Interviewer: The target is the protein component of ribonuclease P from Propionibacteriales. Its sequence is: MLPGPRRLKRPSDFGTTVRRGSRAATPTVVVHVGRSNLQDPPEFTRVGFVVSKKVGNAVTRNRVKRRLRHLASDLASPFVTDVVVRALPAAASEPQRLGDDLRDAWSRAFTKAASC

The starting binder, a nanobody, is: EVQLLESGGGEVQPGGSLRLSCAASGFTFSVYFMSWYRQAPGKQREWVSTILDSGTIYYAESVKGRFTISRDNAKNTLYLQMSSLRAEDTAVYYCAKMVKGSGGYLRSIGSWGQGTLVTVKP

Co-folded model of the target and the binder:
């Protein structure tokens, strides 16, 4: 039985992924992927979503976050690590780009992380 | 019940080659990501390579250009062709079934073989 989506819960894990992970950006999202050789790797790939107040009001931010969670559900994680997905303001204003942008940033970030 | 049976390990000289195999059963092999991990004495288990169900391949930097992962879905078998072996490649090599879940979730553990020992003489 596969568990549902796992989310980052600890602030220190979130910050470590952003600071020490591999980064790839698009106009609508930025993806950070933790290293393939983490010292204390999680049991599963965990994904955190960040939608800043610059994206819009609370209704807009929650909608963007929900959409990103849905879009991320089909993405491949070739090794277990932590991932942070950050929405940029264009995620709300150009939602039609979000799926392709997320796939692109996700793929590029994982490729970079595999090389580290 | 899921079973993963690694084989092909052994002792080899630096610069030598080995081919590891992992016979898989108890699940629909062709739809899962499959990975190799390794663990050297006194070290953490380290990711080596992953092959997706689509055939897309990823390698850790330390093995890129020297190791080749492949799969045969008709035979439910995962392979790792290792060449230009070095002392630092000495480890127990593990086959792993990687589970793709909702939200990009990937389970790294839950189905491991017993491992096969590769020793590269110094």
């Amino acid at each position: 039985m596969l568990p549902g989506p796992r989310r980052l819960k600890r602030p220190s894990d979130f910050g470590t992924t952003v600071r020490r992970g591999s980064r790839a950006a698009t106009p609508t999202v930025v993806v950070h992927v933790g290293r393939s050789n983490l010292q204390d790797p999680p049991e599963f790939t965990r994904v955190g979503f960040v939608v800043s107040k610059k994206v819009g009001n609370a209704v807009t931010r929650n909608r963007v976050k929900r959409r990103l969670r849905h879009l991320a559900s089909d993405l491949a994680s070739p090794f277990v690590t932590d991932v942070v997905v950050r929405a940029l303001p264009a995620a709300a204003s150009e939602p039609q780009r979000l799926g392709d942008d997320l796939r692109d940033a996700w793929s590029r970030a994982f490729t970079k992380a595999a090389s580290c | 019940e899921v079973q993963l049976l690694e084989s092909g390990g052994g002792e080899v000289q630096p610069g030598g080659s080995l081919r590891l195999s992992c016979a898989a059963s108890g699940f629909t092999f062709s739809v899962y990501f499959m990975s190799w991990y390794r663990q050297a004495p006194g070290k953490q288990r380290e990711w080596v390579s992953t092959i997706l169900d689509s055939g897309t391949i990823y390698y850790a930097e330390s093995v890129k250009g020297r190791f080749t992962i492949s799969r045969d879905n008709a035979k439910n078998t995962l392979y790792l062709q290792m060449s230009s072996l070095r002392a630092e490649d000495t480890a127990v090599y593990y086959c792993a079934k990687m589970v793709k879940g909702s939200g990009g979730y990937l389970r790294s553990i839950g189905s491991w073989g017993q491992g096969t020992l590769v020793t590269v003489k110094p």

Where does it sit?

Designer: Mainly on the target loop from A76 to V80, reaching target F44 and the helix around A114. All the structures and binding outcomes here are computer predictions, not measurements.

Interviewer: Each mutant is compared with the parent sequence, the best design so far. Is complex formation favoured or disfavoured by S102→W + G103→Q + G104→H?

Designer: Neither; predicted formation is about the same, so the parent sequence stays. In the binder's CDR3 loop, W102 lies against target L2 and P3, while Q103 and H104 only graze the target. Extra contact with the target's N-terminus seems to add little.

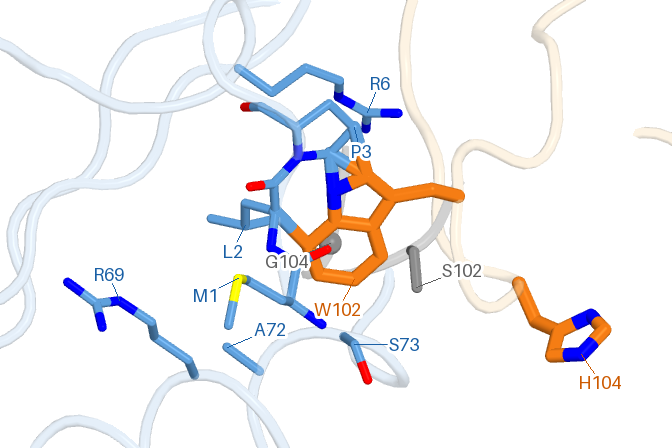
S102→W and G104→H near target L2, P3 and S73, with old side chains gray, new ones orange and target residues blue. Here and below, any dashes link polar atoms that lie close in one sampled model; the discussion ignores those that don't recur across predictions.

Interviewer: Label V31→D + S102→P + L106→G as gain, loss or neutral for binding.

Designer: Neutral, as modelled, and not kept. Binder position 31, in CDR1, makes no lasting contact either way. The pose shifts: binder P102 meets target F44, and binder Y105 leaves target R6 for V47, A72 and S73. The changes may offset each other.

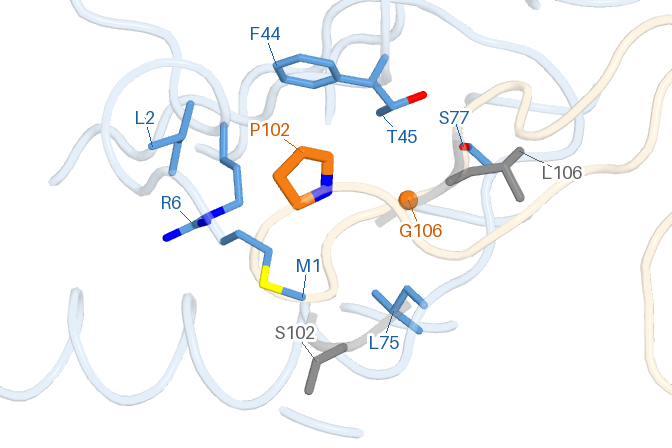
L106→G and S102→P near target F44, T45 and S77, with the old binder laid onto the new pose.

Interviewer: Weaker or stronger: the binder with L52→F + G101→L + G104→Y?

Designer: Stronger, by prediction, and it becomes the parent sequence. In CDR2, L52 only brushes target A76, whereas F52 rests on A76 and P78. Binder L101 reaches target F44, where glycine offers no side chain, and Y104 has no stable partner. Added hydrophobic packing is the likely reason, though no substitution is tested alone.

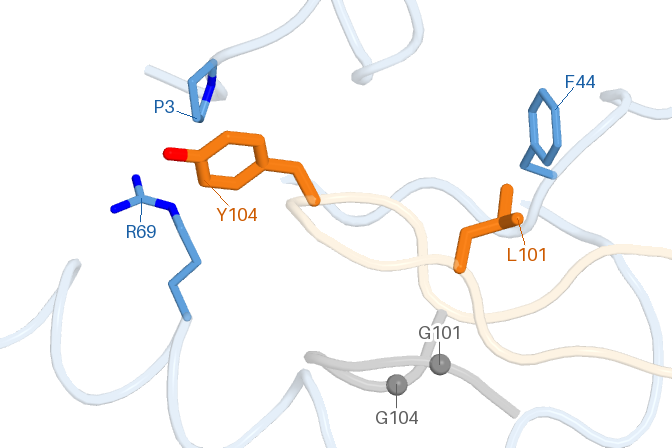
G104→Y and G101→L with target P3, F44 and R69, the old binder laid onto the new pose.

Interviewer: After K100→H + Y105→Q + L106→W, does it bind more or less avidly?

Designer: Less avidly, the prediction suggests. Binder K100 has a salt bridge to target D74 and a hydrogen bond to the S73 backbone; histidine keeps neither. Binder position 105 trades target R6 and F44 for S73 and D74, and the new tryptophan packs widely, including on target V47 and F49. That apparently fails to repay the losses.

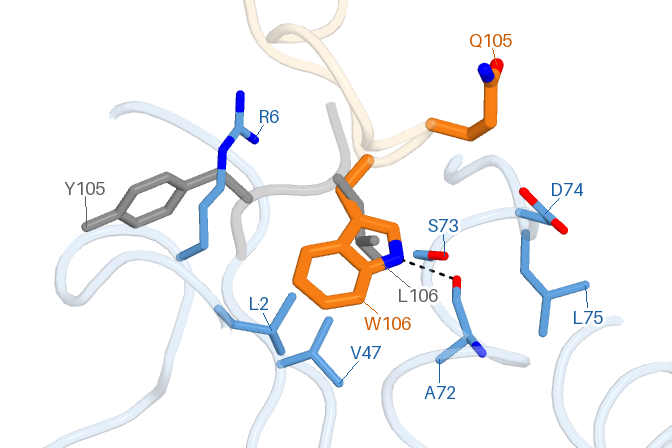
L106→W and Y105→Q near target R6, V47, S73 and D74.

Interviewer: In which direction does F33→M + R107→T shift affinity?

Designer: Upward; predicted affinity rises, and both substitutions carry forward. In CDR1, M33 touches target A76 as phenylalanine does. Binder T107 keeps arginine's backbone bond to target T45 and adds hydrogen bonds to the side chain and backbone of S77. A short hydroxyl-bearing residue seems to suit that spot, though M33 may contribute. Binder Y58 also gains target F110.

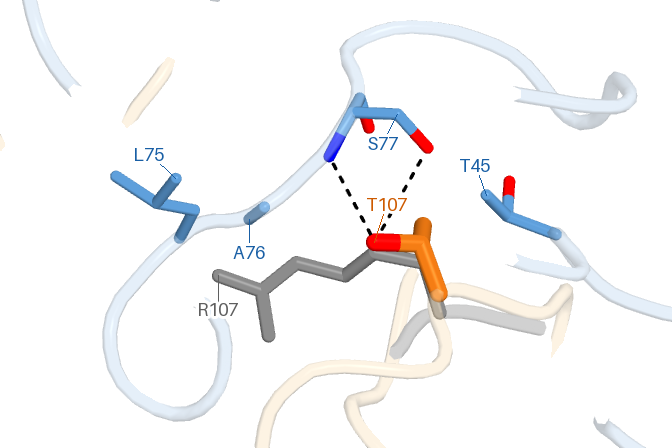
R107→T beside target T45, L75, A76 and S77.

Interviewer: Is Y58→R + K100→T + G103→L worth synthesizing for tighter binding?

Designer: No, it is predicted to bind far worse. In the parent sequence, Y58 lies on target P78 and F110, and K100 bonds to the backbone of target S73 and D74. Losing those could matter, but the mutant has no reliable pose to show it.

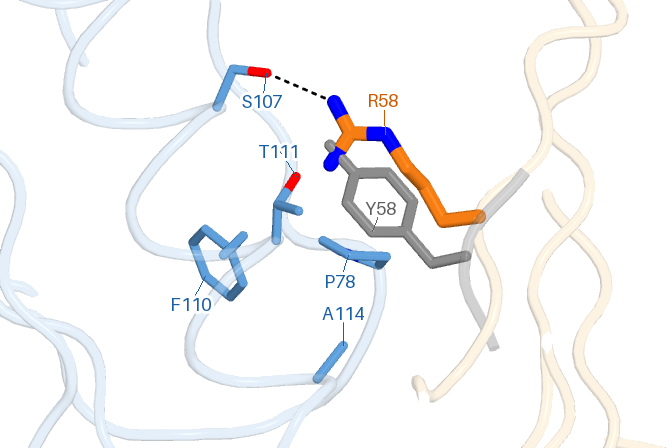
Y58→R with target P78, F110 and T111.

Interviewer: Does T50→R + Y104→W + Y105→T favour or disfavour the complex?

Designer: It strongly disfavours it in the prediction, and the binder's placement is uncertain. The parent's T50, in CDR2, sits against target P78 and bonds to its backbone, so arginine may be too long. Replacing binder Y105 also removes a ring lying against target R69, A72 and S73.

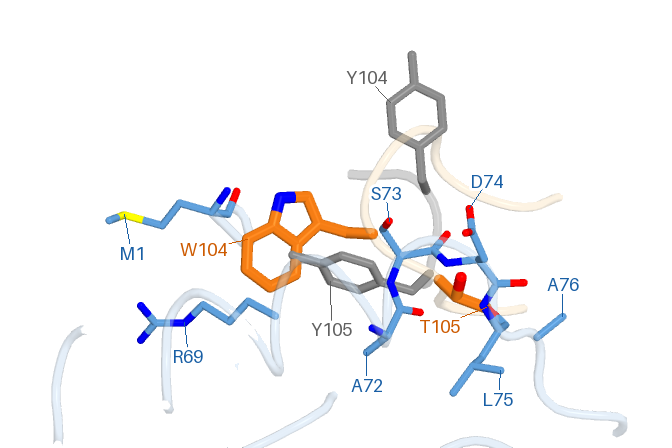
Y105→T and Y104→W near target R69, A72 and S73, with the mutant laid onto the earlier design's pose.

Interviewer: Gain, loss or neutral: Y58→F + Y104→Q + I109→W?

Designer: Neutral for predicted binding, so the parent sequence stands. Binder F58 holds target P78 but loses F110, Q104 makes only glancing contact, and W109 spreads over target P41, P42, E43 and V80. Either these changes matter little or they cancel.

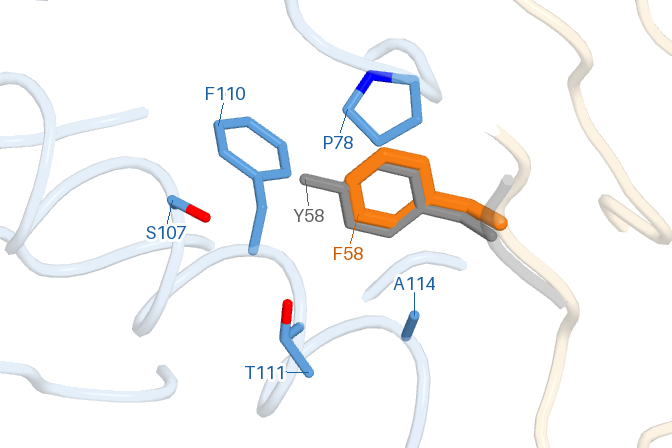
Y58→F with target P78, F110 and A114.

Interviewer: Is the binder weaker or stronger with T50→S + Y59→L + T107→V?

Designer: Weaker, as computed. Binder S50 keeps its contacts with target P78, and position 59 still just skims A114. Valine resembles threonine in shape but has no hydroxyl, and the hydrogen bonds to target S77 vanish. That is the most plausible cause.

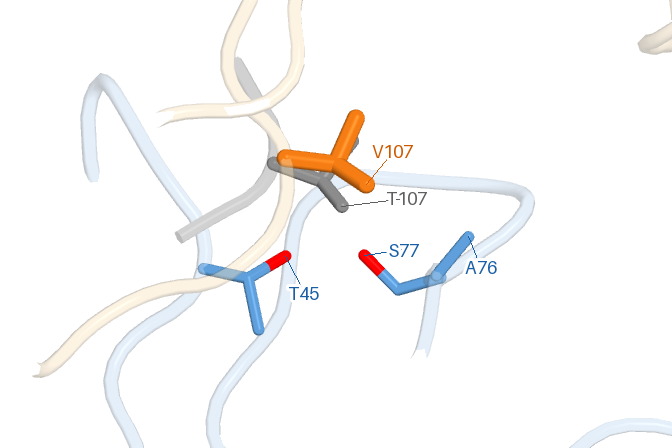
T107→V beside target T45, A76 and S77.

Interviewer: Is binding more or less avid after K100→Q + L106→D + T107→V?

Designer: Much less avid, by prediction. Binder V107 again lacks the bonds to target S77, Q100 bonds to target L75 instead of S73 and D74, and D106 gives up leucine's packing against target R6. Contacts with target F44 and F110 go too, so the losses probably accumulate.

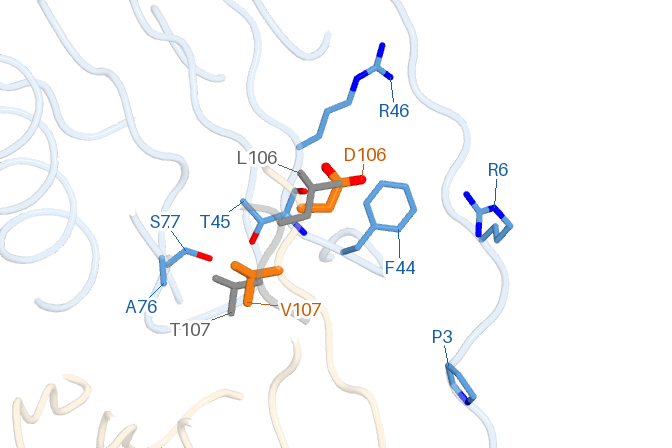
T107→V and L106→D near target R6, F44, T45 and S77.

Interviewer: Which way does F52→I + Y105→F + T107→W move affinity?

Designer: Downward; affinity is expected to drop. Binder I52 no longer holds target A76 and P78, while F105 retains most of tyrosine's contacts. Binder W107 lies against target S77 but hydrogen bonds to the L75 backbone instead. Bulk seems a poor replacement for threonine's polar fit, though the lost ring at 52 may matter as much.

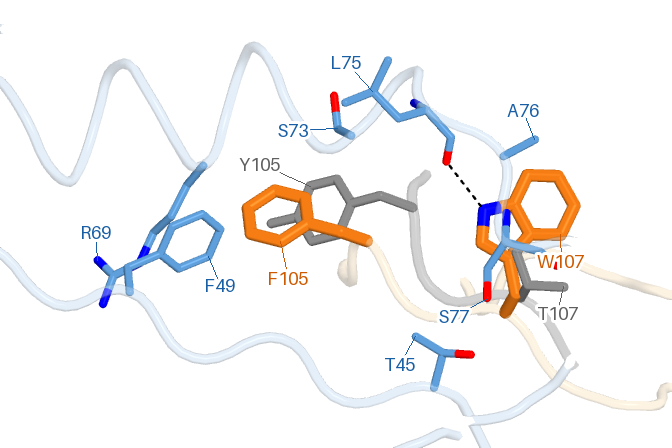
Y105→F and T107→W near target R69, S73, L75 and S77.

Interviewer: If I want tighter binding, should I make S102→G + T107→P?

Designer: No, it is expected to bind worse. Binder position 102 is marginal before and after. Proline has neither a hydroxyl nor a backbone NH, and here binder position 107 loses its bonds to target T45 and S77, merely brushing V80.

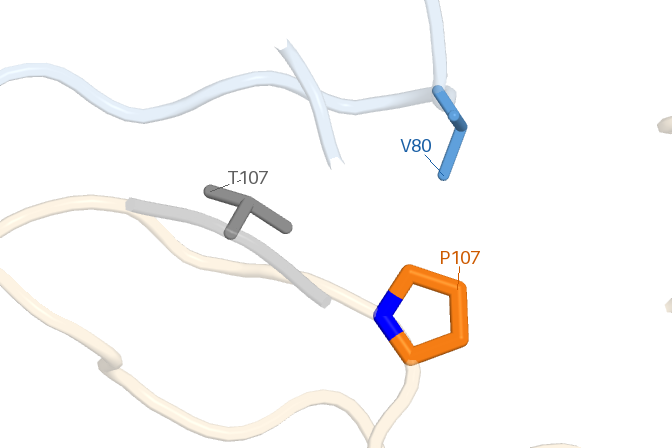
T107→P near target V80, with the old binder laid onto the new pose.

Interviewer: Is complex formation favoured or disfavoured by T50→M + T107→H?

Designer: Heavily disfavoured, as modelled, with no dependable pose to inspect. Both binder threonines hydrogen bond to the target loop, at P78 and S77 respectively, so I suspect larger residues crowd it and forfeit those bonds.

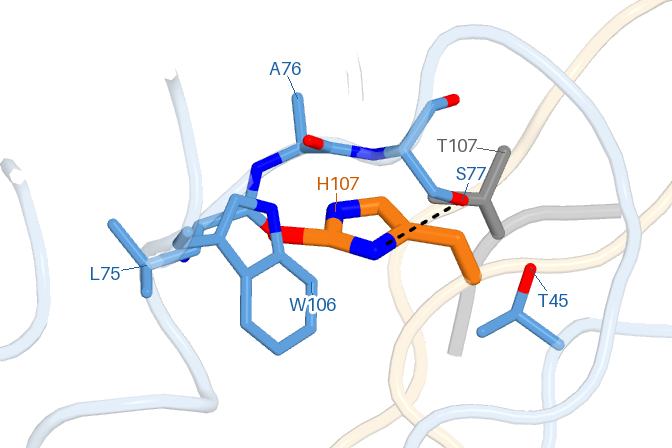
T107→H with target T45, L75, A76 and S77.

Interviewer: How would you label S102→G + Y105→R + T107→P: gain, loss or neutral?

Designer: A predicted loss. Binder P107 keeps a backbone bond to target T45 this time, but cannot reproduce the bonds to S77. Binder R105 retains only target S73 from tyrosine's patch, and binder M33, Y58 and K100 lose contacts too, so the cause may be shared.

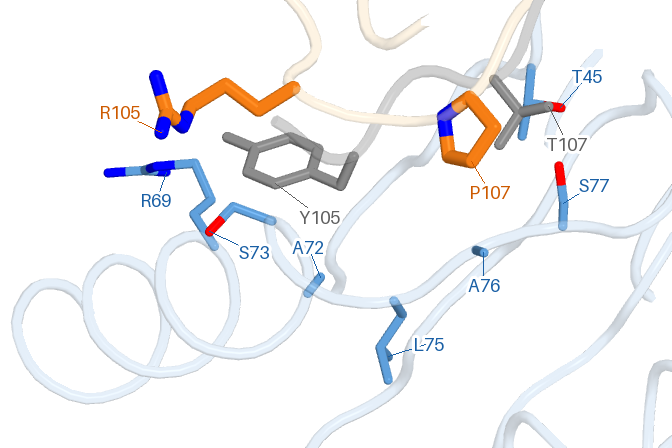
Y105→R and T107→P near target T45, S73 and S77.

Interviewer: Weaker or stronger with T50→S + Y58→V?

Designer: Far weaker, by prediction. Both new residues still touch target P78, but V58 falls short of target F110, and binder L101 leaves target F44. Smaller side chains may loosen the packing. Still, the mutant with F58 loses F110 without penalty, so the contacts don't fully explain so large a drop.

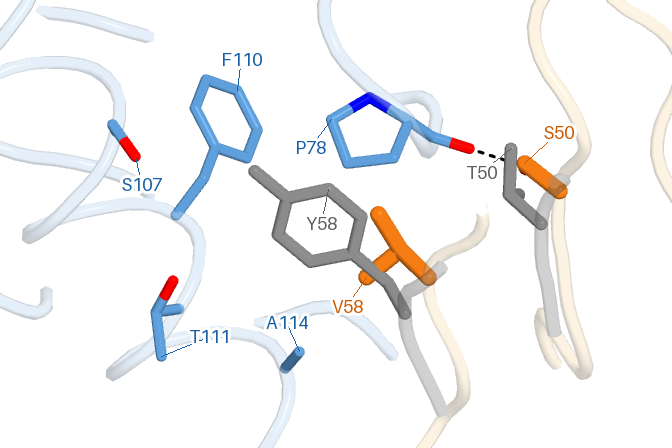
Y58→V and T50→S with target P78, F110 and T111.

Interviewer: With Y59→M + Y105→R + L106→G, does it bind more or less avidly?

Designer: More avidly, as computed, and this becomes the parent sequence. Binder position 105 moves from the target helix around A72 to F44, where arginine can lie along the ring. G106 exchanges leucine's contact with target R6 for a backbone bond to T45, and binder Y104 reaches target R7. M59 stays peripheral. Glycine may help CDR3 settle against the target strand, but G106 and R105 each appear in earlier mutants that don't improve, so context seems to matter.

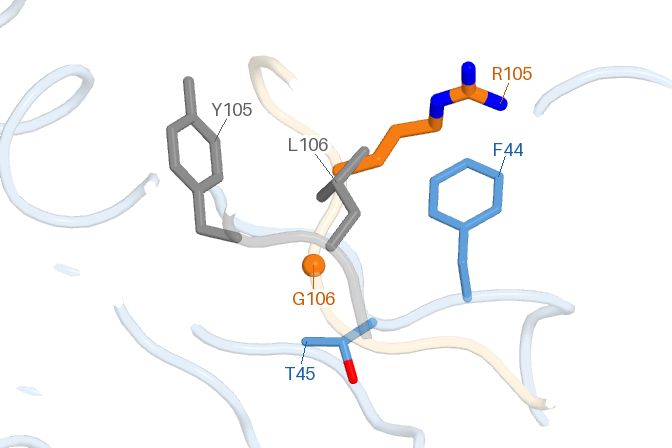
Y105→R and L106→G beside target F44 and T45, with the old binder laid onto the new pose.

Interviewer: Predict how M33→F + F52→L + Y104→G shifts affinity.

Designer: Sharply downward, in the prediction. All three restore starting residues. Binder F33 still meets target A76, but L52 loses A76 and P78, and G104 loses target R7. That suggests the aromatic side chains at 52 and 104 are useful, without separating them or excluding an effect at 33.

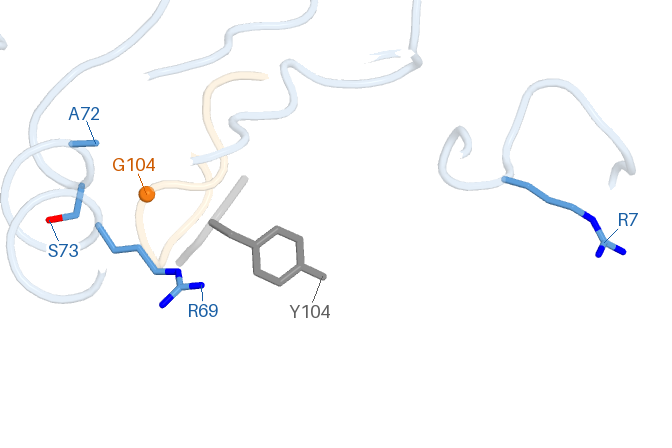
Y104→G with target R7, R69, A72 and S73.

Interviewer: Which design is best overall?

Designer: The one carrying F33→M + L52→F + Y59→M + G101→L + G104→Y + Y105→R + L106→G + R107→T. It is predicted to bind far better than the start, with a confidently modelled interface. Its sequence is: EVQLLESGGGEVQPGGSLRLSCAASGFTFSVYMMSWYRQAPGKQREWVSTIFDSGTIYMAESVKGRFTISRDNAKNTLYLQMSSLRAEDTAVYYCAKMVKLSGYRGTSIGSWGQGTLVTVKP

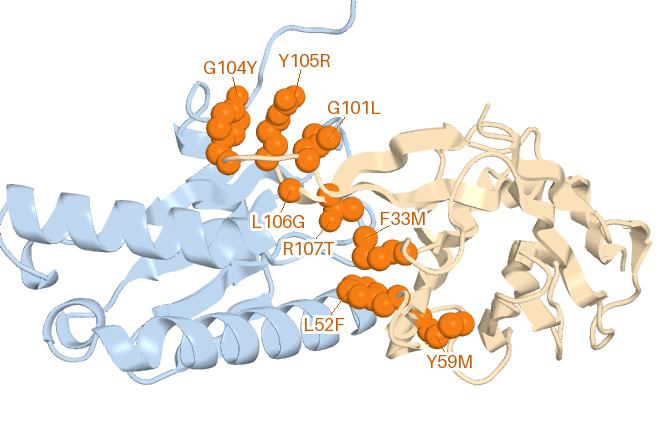
The whole final complex, target pale blue and binder pale orange, with side chains that differ from the start as orange spheres.

Interviewer: What does this target want from a binder?

Designer: The predictions favour hydrophobic cover over the target loop from A76 to F79, supplied by binder M33, W47, F52 and Y58, with the ring at 58 also reaching the target helix at F110. Beside that cover they favour small hydrogen-bonding residues: binder T50 for the target P78 backbone, and binder T107 for target S77.

In CDR3, they favour backbone pairing of G106 and T107 with target T45, packing of L101 and R105 around target F44, an aromatic Y104 against target R7, and a long K100 reaching the target S73 backbone.

They argue against shrinking the rings at binder positions 52 and 58, or replacing T50, K100 or T107. Every mutant that does so is predicted to bind worse, although always with other substitutions present. Added bulk is no shortcut either: mutants with tryptophan at binder position 102, 106 or 109 gain contacts without gaining predicted affinity.